Designing a minibinder against a Rotaria sugar phosphate isomerase/epimerase

The target is a sugar phosphate isomerase/epimerase from Rotaria, or possibly one domain of it, and the binder is an 89-residue miniprotein. Every structure described here, and every gain, loss or tie, is a computational estimate rather than a measurement.

Target sequence: MPVPQLKIFRTLWGVEAQFSTDINVLFAEIHRLGYTGVEASLSDIYRLSNNDRNVFHQALHDHKLELIGTVSTSFCPAEPNVWHDLSIGEHLANLDKQLSELIEYKPIHVNIQGGQDSWSMAQKEEYFEKALEIQAKYPQVTSSHEVRIISDFTLH

Starting design: MRRRRRRGWLVFSKPPGDSDIAILRFLFIDDDDNTLGISVFFPLRYLEEAIEAGERIIEAVRDSDLSDEEILDEIREELEEAEEEVERR

In silico complex, binder last:
Amino acid sequence: MPVPQLKIFRTLWGVEAQFSTDINVLFAEIHRLGYTGVEASLSDIYRLSNNDRNVFHQALHDHKLELIGTVSTSFCPAEPNVWHDLSIGEHLANLDKQLSELIEYKPIHVNIQGGQDSWSMAQKEEYFEKALEIQAKYPQVTSSHEVRIISDFTLH
Amino acid sequence: MRRRRRRGWLVFSKPPGDSDIAILRFLFIDDDDNTLGISVFFPLRYLEEAIEAGERIIEAVRDSDLSDEEILDEIREELEEAEEEVERR
């Protein structure tokens, strides 16, 4: 019986040592290893050379790779390496901005790390209700929040 | 005594509405904070089997010194087996 094919995505995060490699060589290797596609944040994409950024979508297509986008609402797009303690409104602005920019790369889906653990339940509910309105602005792509951690095998 | 293995995280997400997809994301972090991230899309009907497979994968990585490519192979094998089990029903 044929088995339905899973879609398996490799993050561009964690391959930083290969950033000097031609993107076509990198994507050919990812395809050869059996991945369906790549998962990237805007920070990952913007760290590519200008040439690689300009051909990013075409290179994915040429190597039969799909794209998942990744958003973290705790990072300011202007300062992606600086962790901030942000308001609900700032998280929502980050979500909206990152979705609006990511859709230009034609991802099939966007994974969202949204909100802060420090919030009360009421604050989390306010964030998620408003985040759904923002997600609805971008119907050309599905997007989902990470809503639970299933396991964490902590080292002692 | 402290074990020196990768920590593994499973994260679940599902798009809002009537979508028939679910996503598991594996994040593995070693003692030097090197990370490996792998996201797997699968039909929502496989959810229970995929979560169980995901927990076995986390334990296998925790209990052994697998390379990144070996982890991918384990993920593929376990989740393909989970799909086959559901499809035999």

The starting design pairs two of its strands with the target. In strand 1, L10 and F12 form backbone hydrogen bonds with target I150 and V147. In strand 3, G37, S39 and F41 do the same with target T11, F9 and K7. From strand 2, I23 rests on target H109 and R25 forms salt bridges with target E39 and E146. Helix 1 meets target I150 and F153, while helix 2 lies across target V3, L6, I8, L33 and Y35.

Each step modifies the parent sequence, meaning the best design so far, and only improvements are carried forward. Residues belong to the binder unless marked as the target's.

Step 1. The L72→W variant is predicted to leave the binder far less able to bind the target. L72, in helix 2, sits against target I8 and Y35. Tryptophan keeps both, reaches target L33 and G34, and hydrogen bonds to the backbone of that leucine, but the binder shifts position. The large ring probably cannot fit without disturbing the wider interface.

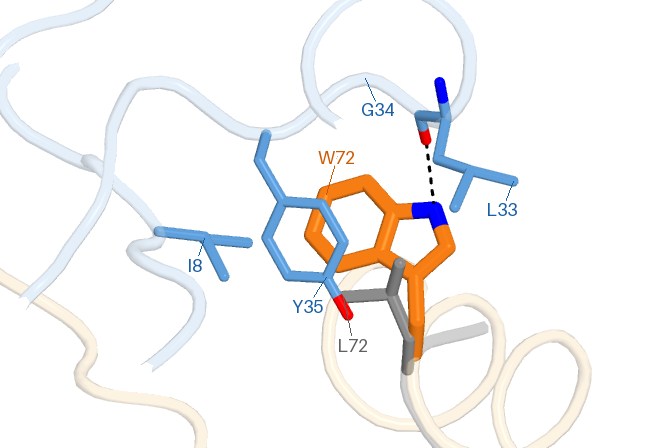
L72→W near target I8, L33, G34 and Y35, with the old side chain gray, the new one orange and target residues blue. Throughout, dashed lines are the polar contacts of just the one model drawn; only those that persist from model to model count as bonds in the text.

Step 2. When introduced together, L36→I and I38→R are expected to impair binding. In strand 3, isoleucine gives up the contact L36 makes with target R10. Arginine stays on target Y35 and adds a hydrogen bond, but brings its positive charge close to target R10. Repulsion, lost packing or both may be responsible.

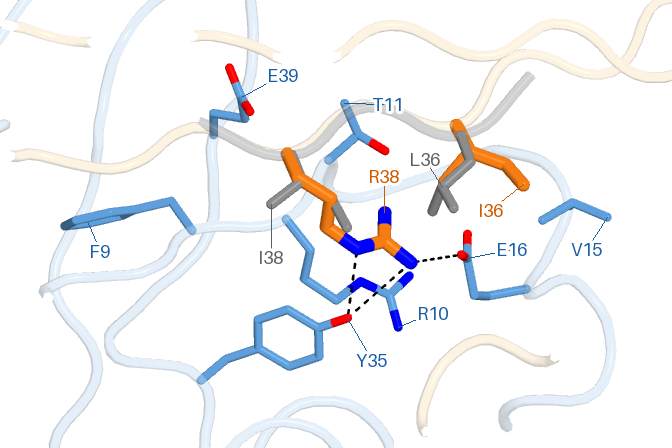
L36→I and I38→R with target R10, T11, V15 and Y35.

Step 3. The variant with S13→V and L24→M is modelled to bind less tightly than the parent sequence. Valine still lies against target S144 and E146, but lacks the hydroxyl that bonds to the former. Position 24, in strand 2, has no lasting target contact either way. The missing bond is a plausible cause, though an indirect effect of methionine remains possible.

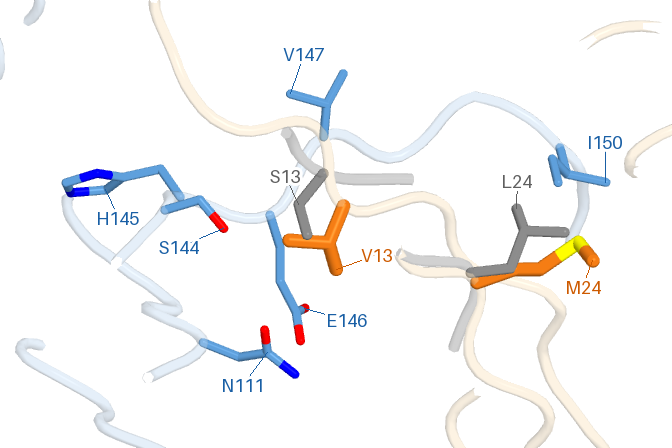
S13→V and L24→M with target N111, S144 and E146.

Step 4. Next to the parent sequence, the V40→Y variant is predicted to bind far worse. V40, in strand 3, nestles against target L6 and I8. The variant cannot be placed reliably on the target, so its contacts are unknown, but tyrosine may be too large for this spot.

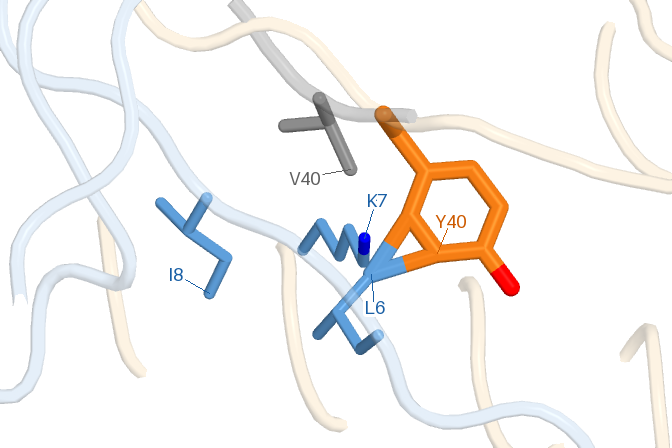
V40→Y beside target L6, K7 and I8.

Step 5. Against the parent sequence, the E83→V variant wins on predicted affinity. This helix 2 position trades contact with target V3 and L6 for target V3 and P4. A nonpolar side chain plausibly suits that greasy stretch better than a carboxylate, even though F41 and L79 loosen their hold on target K7 and L6. E83→V joins the parent sequence.

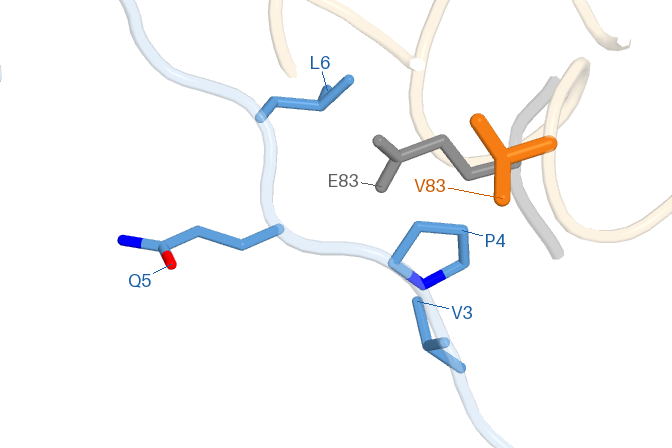
E83→V beside target V3, P4 and L6.

Step 6. Assuming the binder acquires I23→K and L27→F, the complex is expected to be far less stable. Lysine leaves target H109 to form salt bridges with target E39 and E146, while phenylalanine, also in strand 2, settles on target W13. S13 loses its bond to target S144. The new salt bridges may not repay the cost of burying another charge near R25, but neither replacement is tested alone.

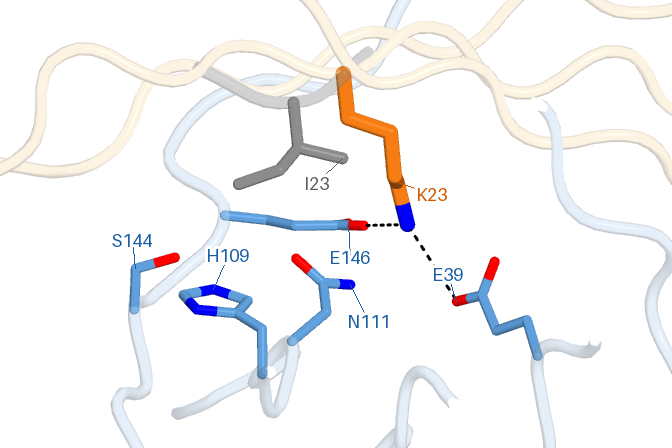
I23→K among target E39, H109 and E146.

Step 7. The variant with W9→R and T35→I is predicted to leave the binder about as able to bind the target. Both old side chains only graze the target in the parent sequence. Arginine gains packing with target I149 and a salt bridge to target D152, while I35 meets target G14 and bonds through its backbone to target R10. The added contacts bring no clear benefit, and neither replacement is kept.

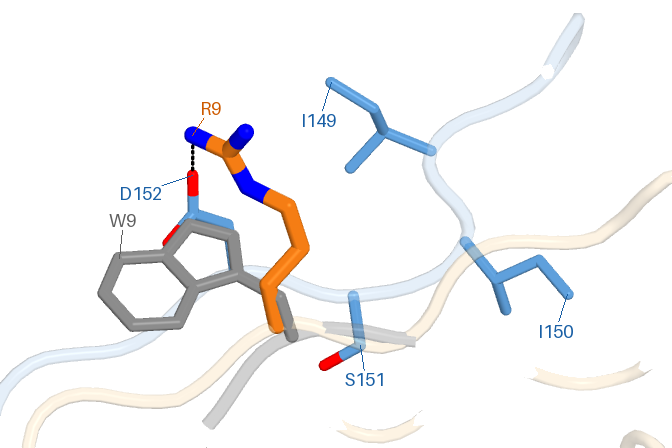
W9→R near target I149 and D152.

Step 8. When introduced into the binder, R25→Y and E69→L impair computed binding. Tyrosine touches target T11, giving up arginine's packing on target W13 and its salt bridges to target E39 and E146. In helix 2, L69 largely withdraws from target L33, and L72 loses target I8. Depriving the two glutamates of their positive partner probably contributes to the loss.

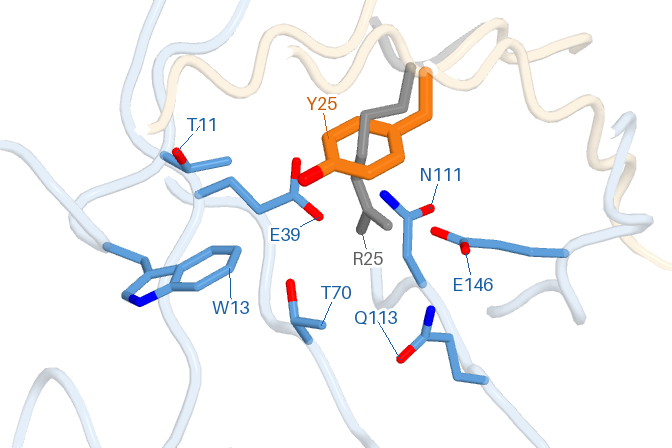
R25→Y with target T11, W13, E39 and E146.

Step 9. The complex carrying I21→T and N34→F is modelled to be about as tight as that of the parent sequence. Position 21 loses a faint contact with target T142, and position 34 goes from brushing target A17 to resting on target W13. Gains and losses elsewhere may cancel, and the parent sequence stands.

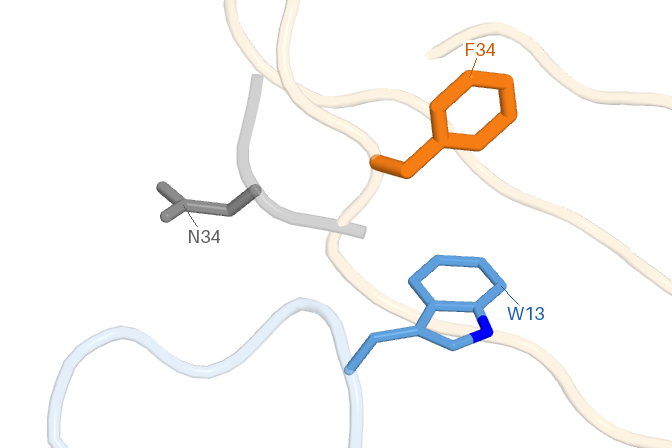
N34→F near target W13, with the old binder laid onto the new pose.

Step 10. Next to the parent sequence, the variant with I21→L and R62→Y is expected to bind worse. Position 21 remains marginal, now skimming target H109. In helix 1, position 62 moves from target F153 to target T154 and L155. These contacts do not clearly explain the decline.

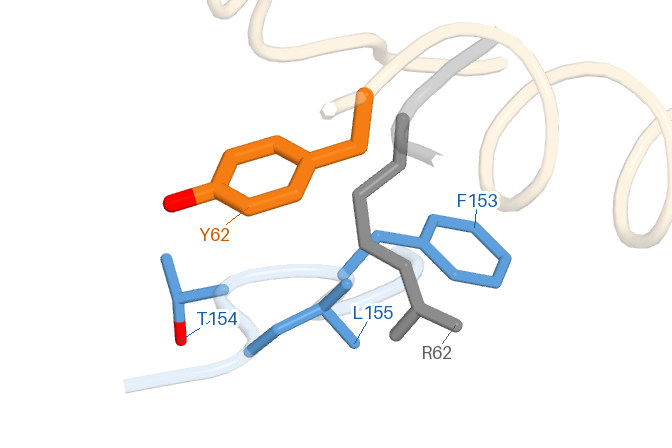
R62→Y beside target F153, T154 and L155.

Step 11. Against the parent sequence, the variant with R6→Y and F41→N loses on predicted affinity. Loop position 6 makes no persistent target contact in either form. N41 preserves the backbone bond to target K7 but loses the ring's packing against target F9, I68 and H109. A small polar amide seems a poor match for this largely hydrophobic patch.

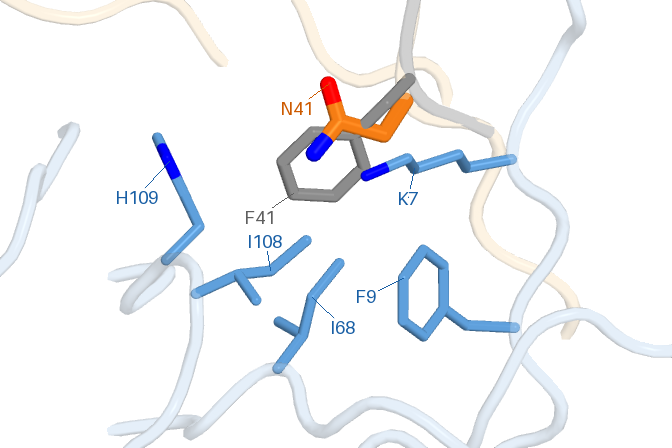
F41→N with target K7, F9, I68 and H109.

Step 12. Assuming the binder acquires I38→F, the modelled complex will be less stable. Both side chains lean on target Y35, while elsewhere some contacts form and F12 loses its packing on target V147. The cause is unclear, though with step 2 this suggests that position 38 prefers a compact, β-branched residue, a type well suited to strands.

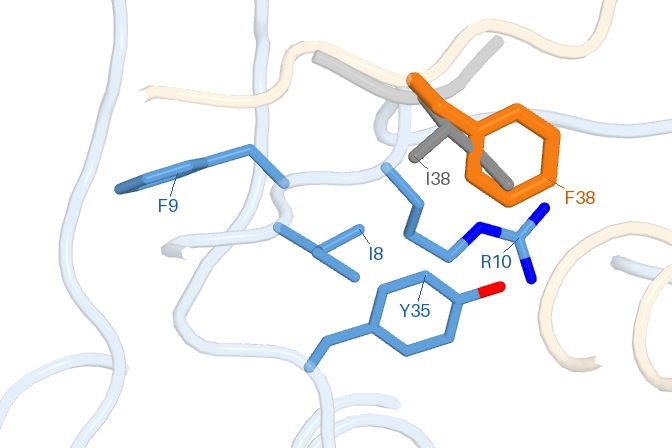
I38→F near target I8, R10 and Y35.

Step 13. Combining I38→F with L79→K is predicted to leave the binder far less able to bind the target. No dependable binding arrangement emerges. Since I38→F alone costs less, the additional loss points to L79→K, at least in this combination. L79 only brushes target L6, so lysine may be upsetting the packing of helix 2 within the binder.

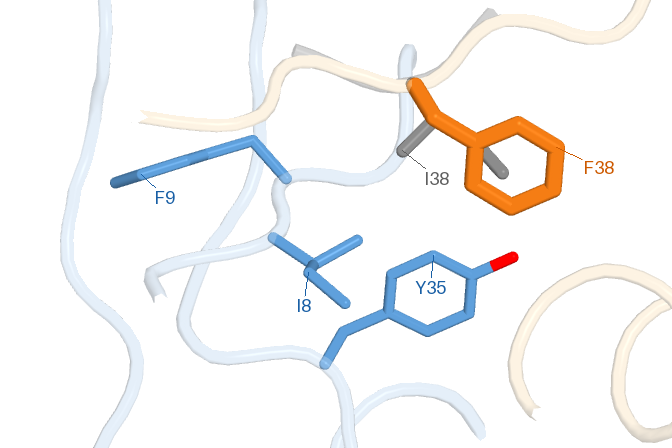
I38→F with target I8, F9 and Y35.

Step 14. When introduced into the binder, S13→Q has essentially no effect on predicted binding. Glutamine retains the hydrogen bond to target S144 and adds others to that residue's backbone and to target N111. Alongside step 3, this suggests that hydrogen bonding matters more here than size. The parent sequence keeps serine.

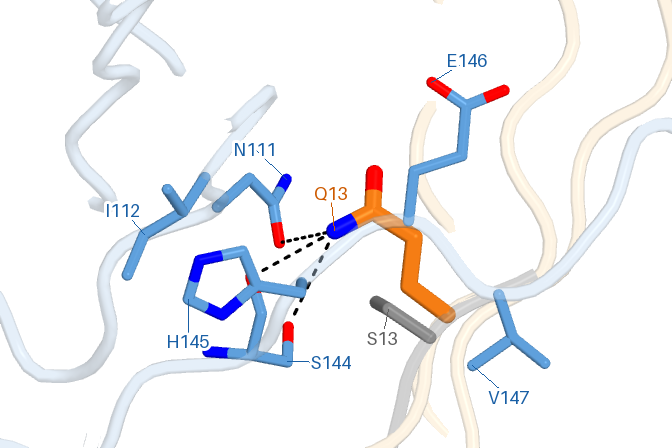
S13→Q among target N111, S144, H145 and E146.

Step 15. The variant with P15→Y and S39→T is computed to bind less tightly than the parent sequence. Threonine preserves serine's bonds to target F9 and E39. Tyrosine keeps target H109 but loses target S144, while S13 loses its hydrogen bond and P16 leaves target L132. This hints that the rigid proline organizes its loop, although threonine may share the blame.

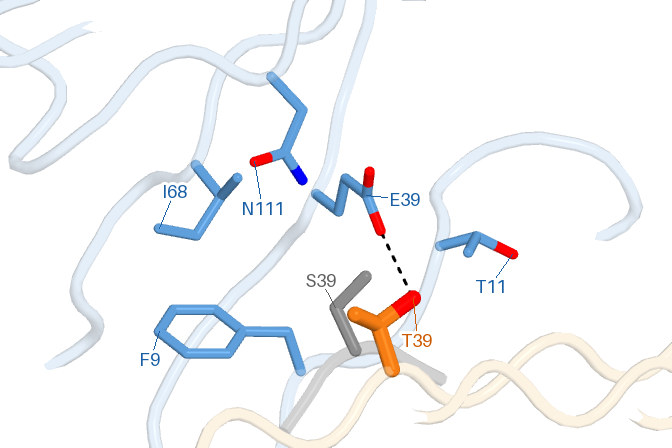
S39→T near target F9, T11 and E39.

Step 16. Next to the parent sequence, the I23→H variant is predicted to bind worse. Histidine leaves target H109 for target N111 and E146, hydrogen bonding to the asparagine. As with lysine in step 6, polar contacts appear to be a poor exchange for nonpolar packing on target H109.

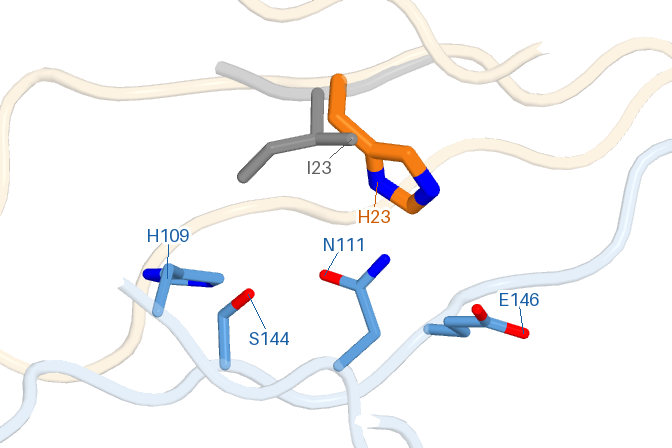
I23→H with target H109, N111 and E146.

Step 17. Against the parent sequence, the variant with I23→V and F41→L wins on computed affinity. Valine stays on target H109. Leucine keeps the backbone bond to target K7 and the contact with target I68, exchanging target F9 and H109 for target I108. R7 also gains target D152 and F153, and W9 gains target R148. Smaller hydrophobic side chains may let the sheet seat better, but the credit cannot be divided. Both replacements join the parent sequence.

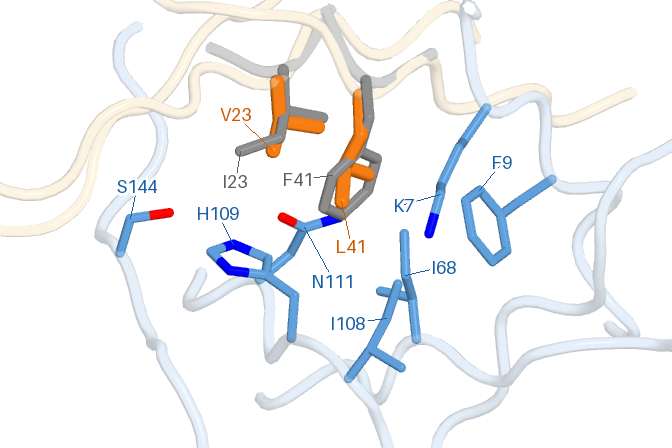
I23→V and F41→L with target F9, I68, I108 and H109.

Step 18. Assuming the binder acquires L10→A, the complex is expected to be about as stable as before. Alanine keeps the backbone bond and packing with target I150 but loses both with target I149. New contacts from V11 to target I149 and from F12 to target R148 may compensate. Leucine is retained.

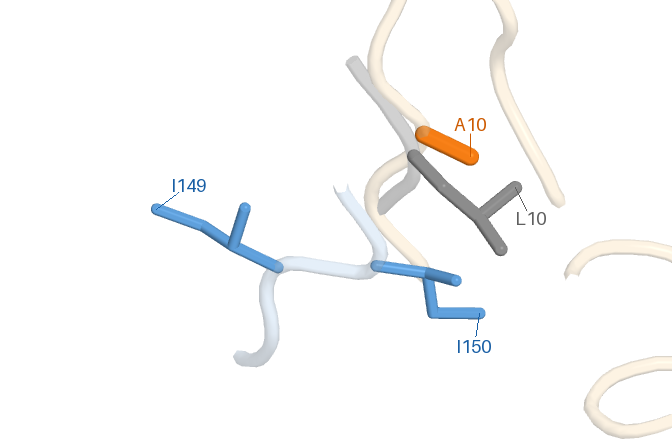
L10→A beside target I149 and I150.

The best design overall comes from step 17. It carries I23→V, F41→L and E83→V, and is predicted to bind far better than the starting design.

Final design: MRRRRRRGWLVFSKPPGDSDIAVLRFLFIDDDDNTLGISVLFPLRYLEEAIEAGERIIEAVRDSDLSDEEILDEIREELEEAVEEVERR

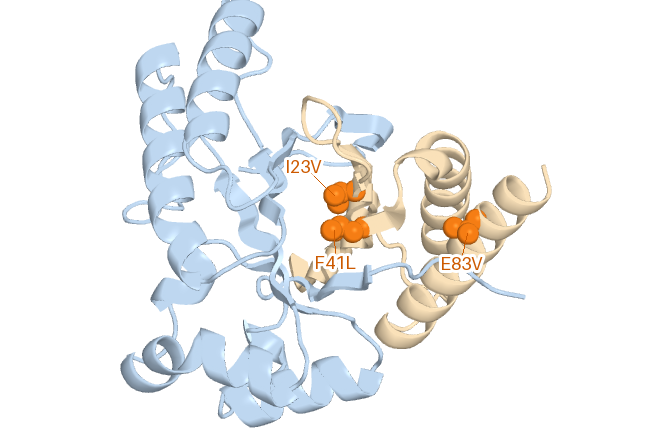
The final complex, with the target pale blue, the binder pale orange and the side chains that differ from the start as orange spheres.

For this target, the predictions favor a binder that pairs backbones along two edges: positions 8, 10 and 12 with the target's V147 to D152 segment, and positions 37, 39 and 41 with its K7 to T11 strand. They favor modest hydrophobic side chains: valine at 23 on target H109, isoleucine at 38 and leucine at 72 on target Y35, valine at 40 on target L6 and I8, leucine at 41 on target I68 and I108, and valine at 83 near the target's N terminus. Evidence drawn mostly from paired replacements also supports arginine at 25 facing target E39 and E146, a hydrogen-bonding residue at 13 for target S144, and proline at 15.

The predictions disfavor bulky aromatics at 38, 40 and 72, polar or charged residues at 23, and probably a polar residue at 41 or positive charge at 38 and 79. Extra hydrogen bonds and salt bridges do not by themselves improve predicted binding, and both gains come with compact aliphatic side chains.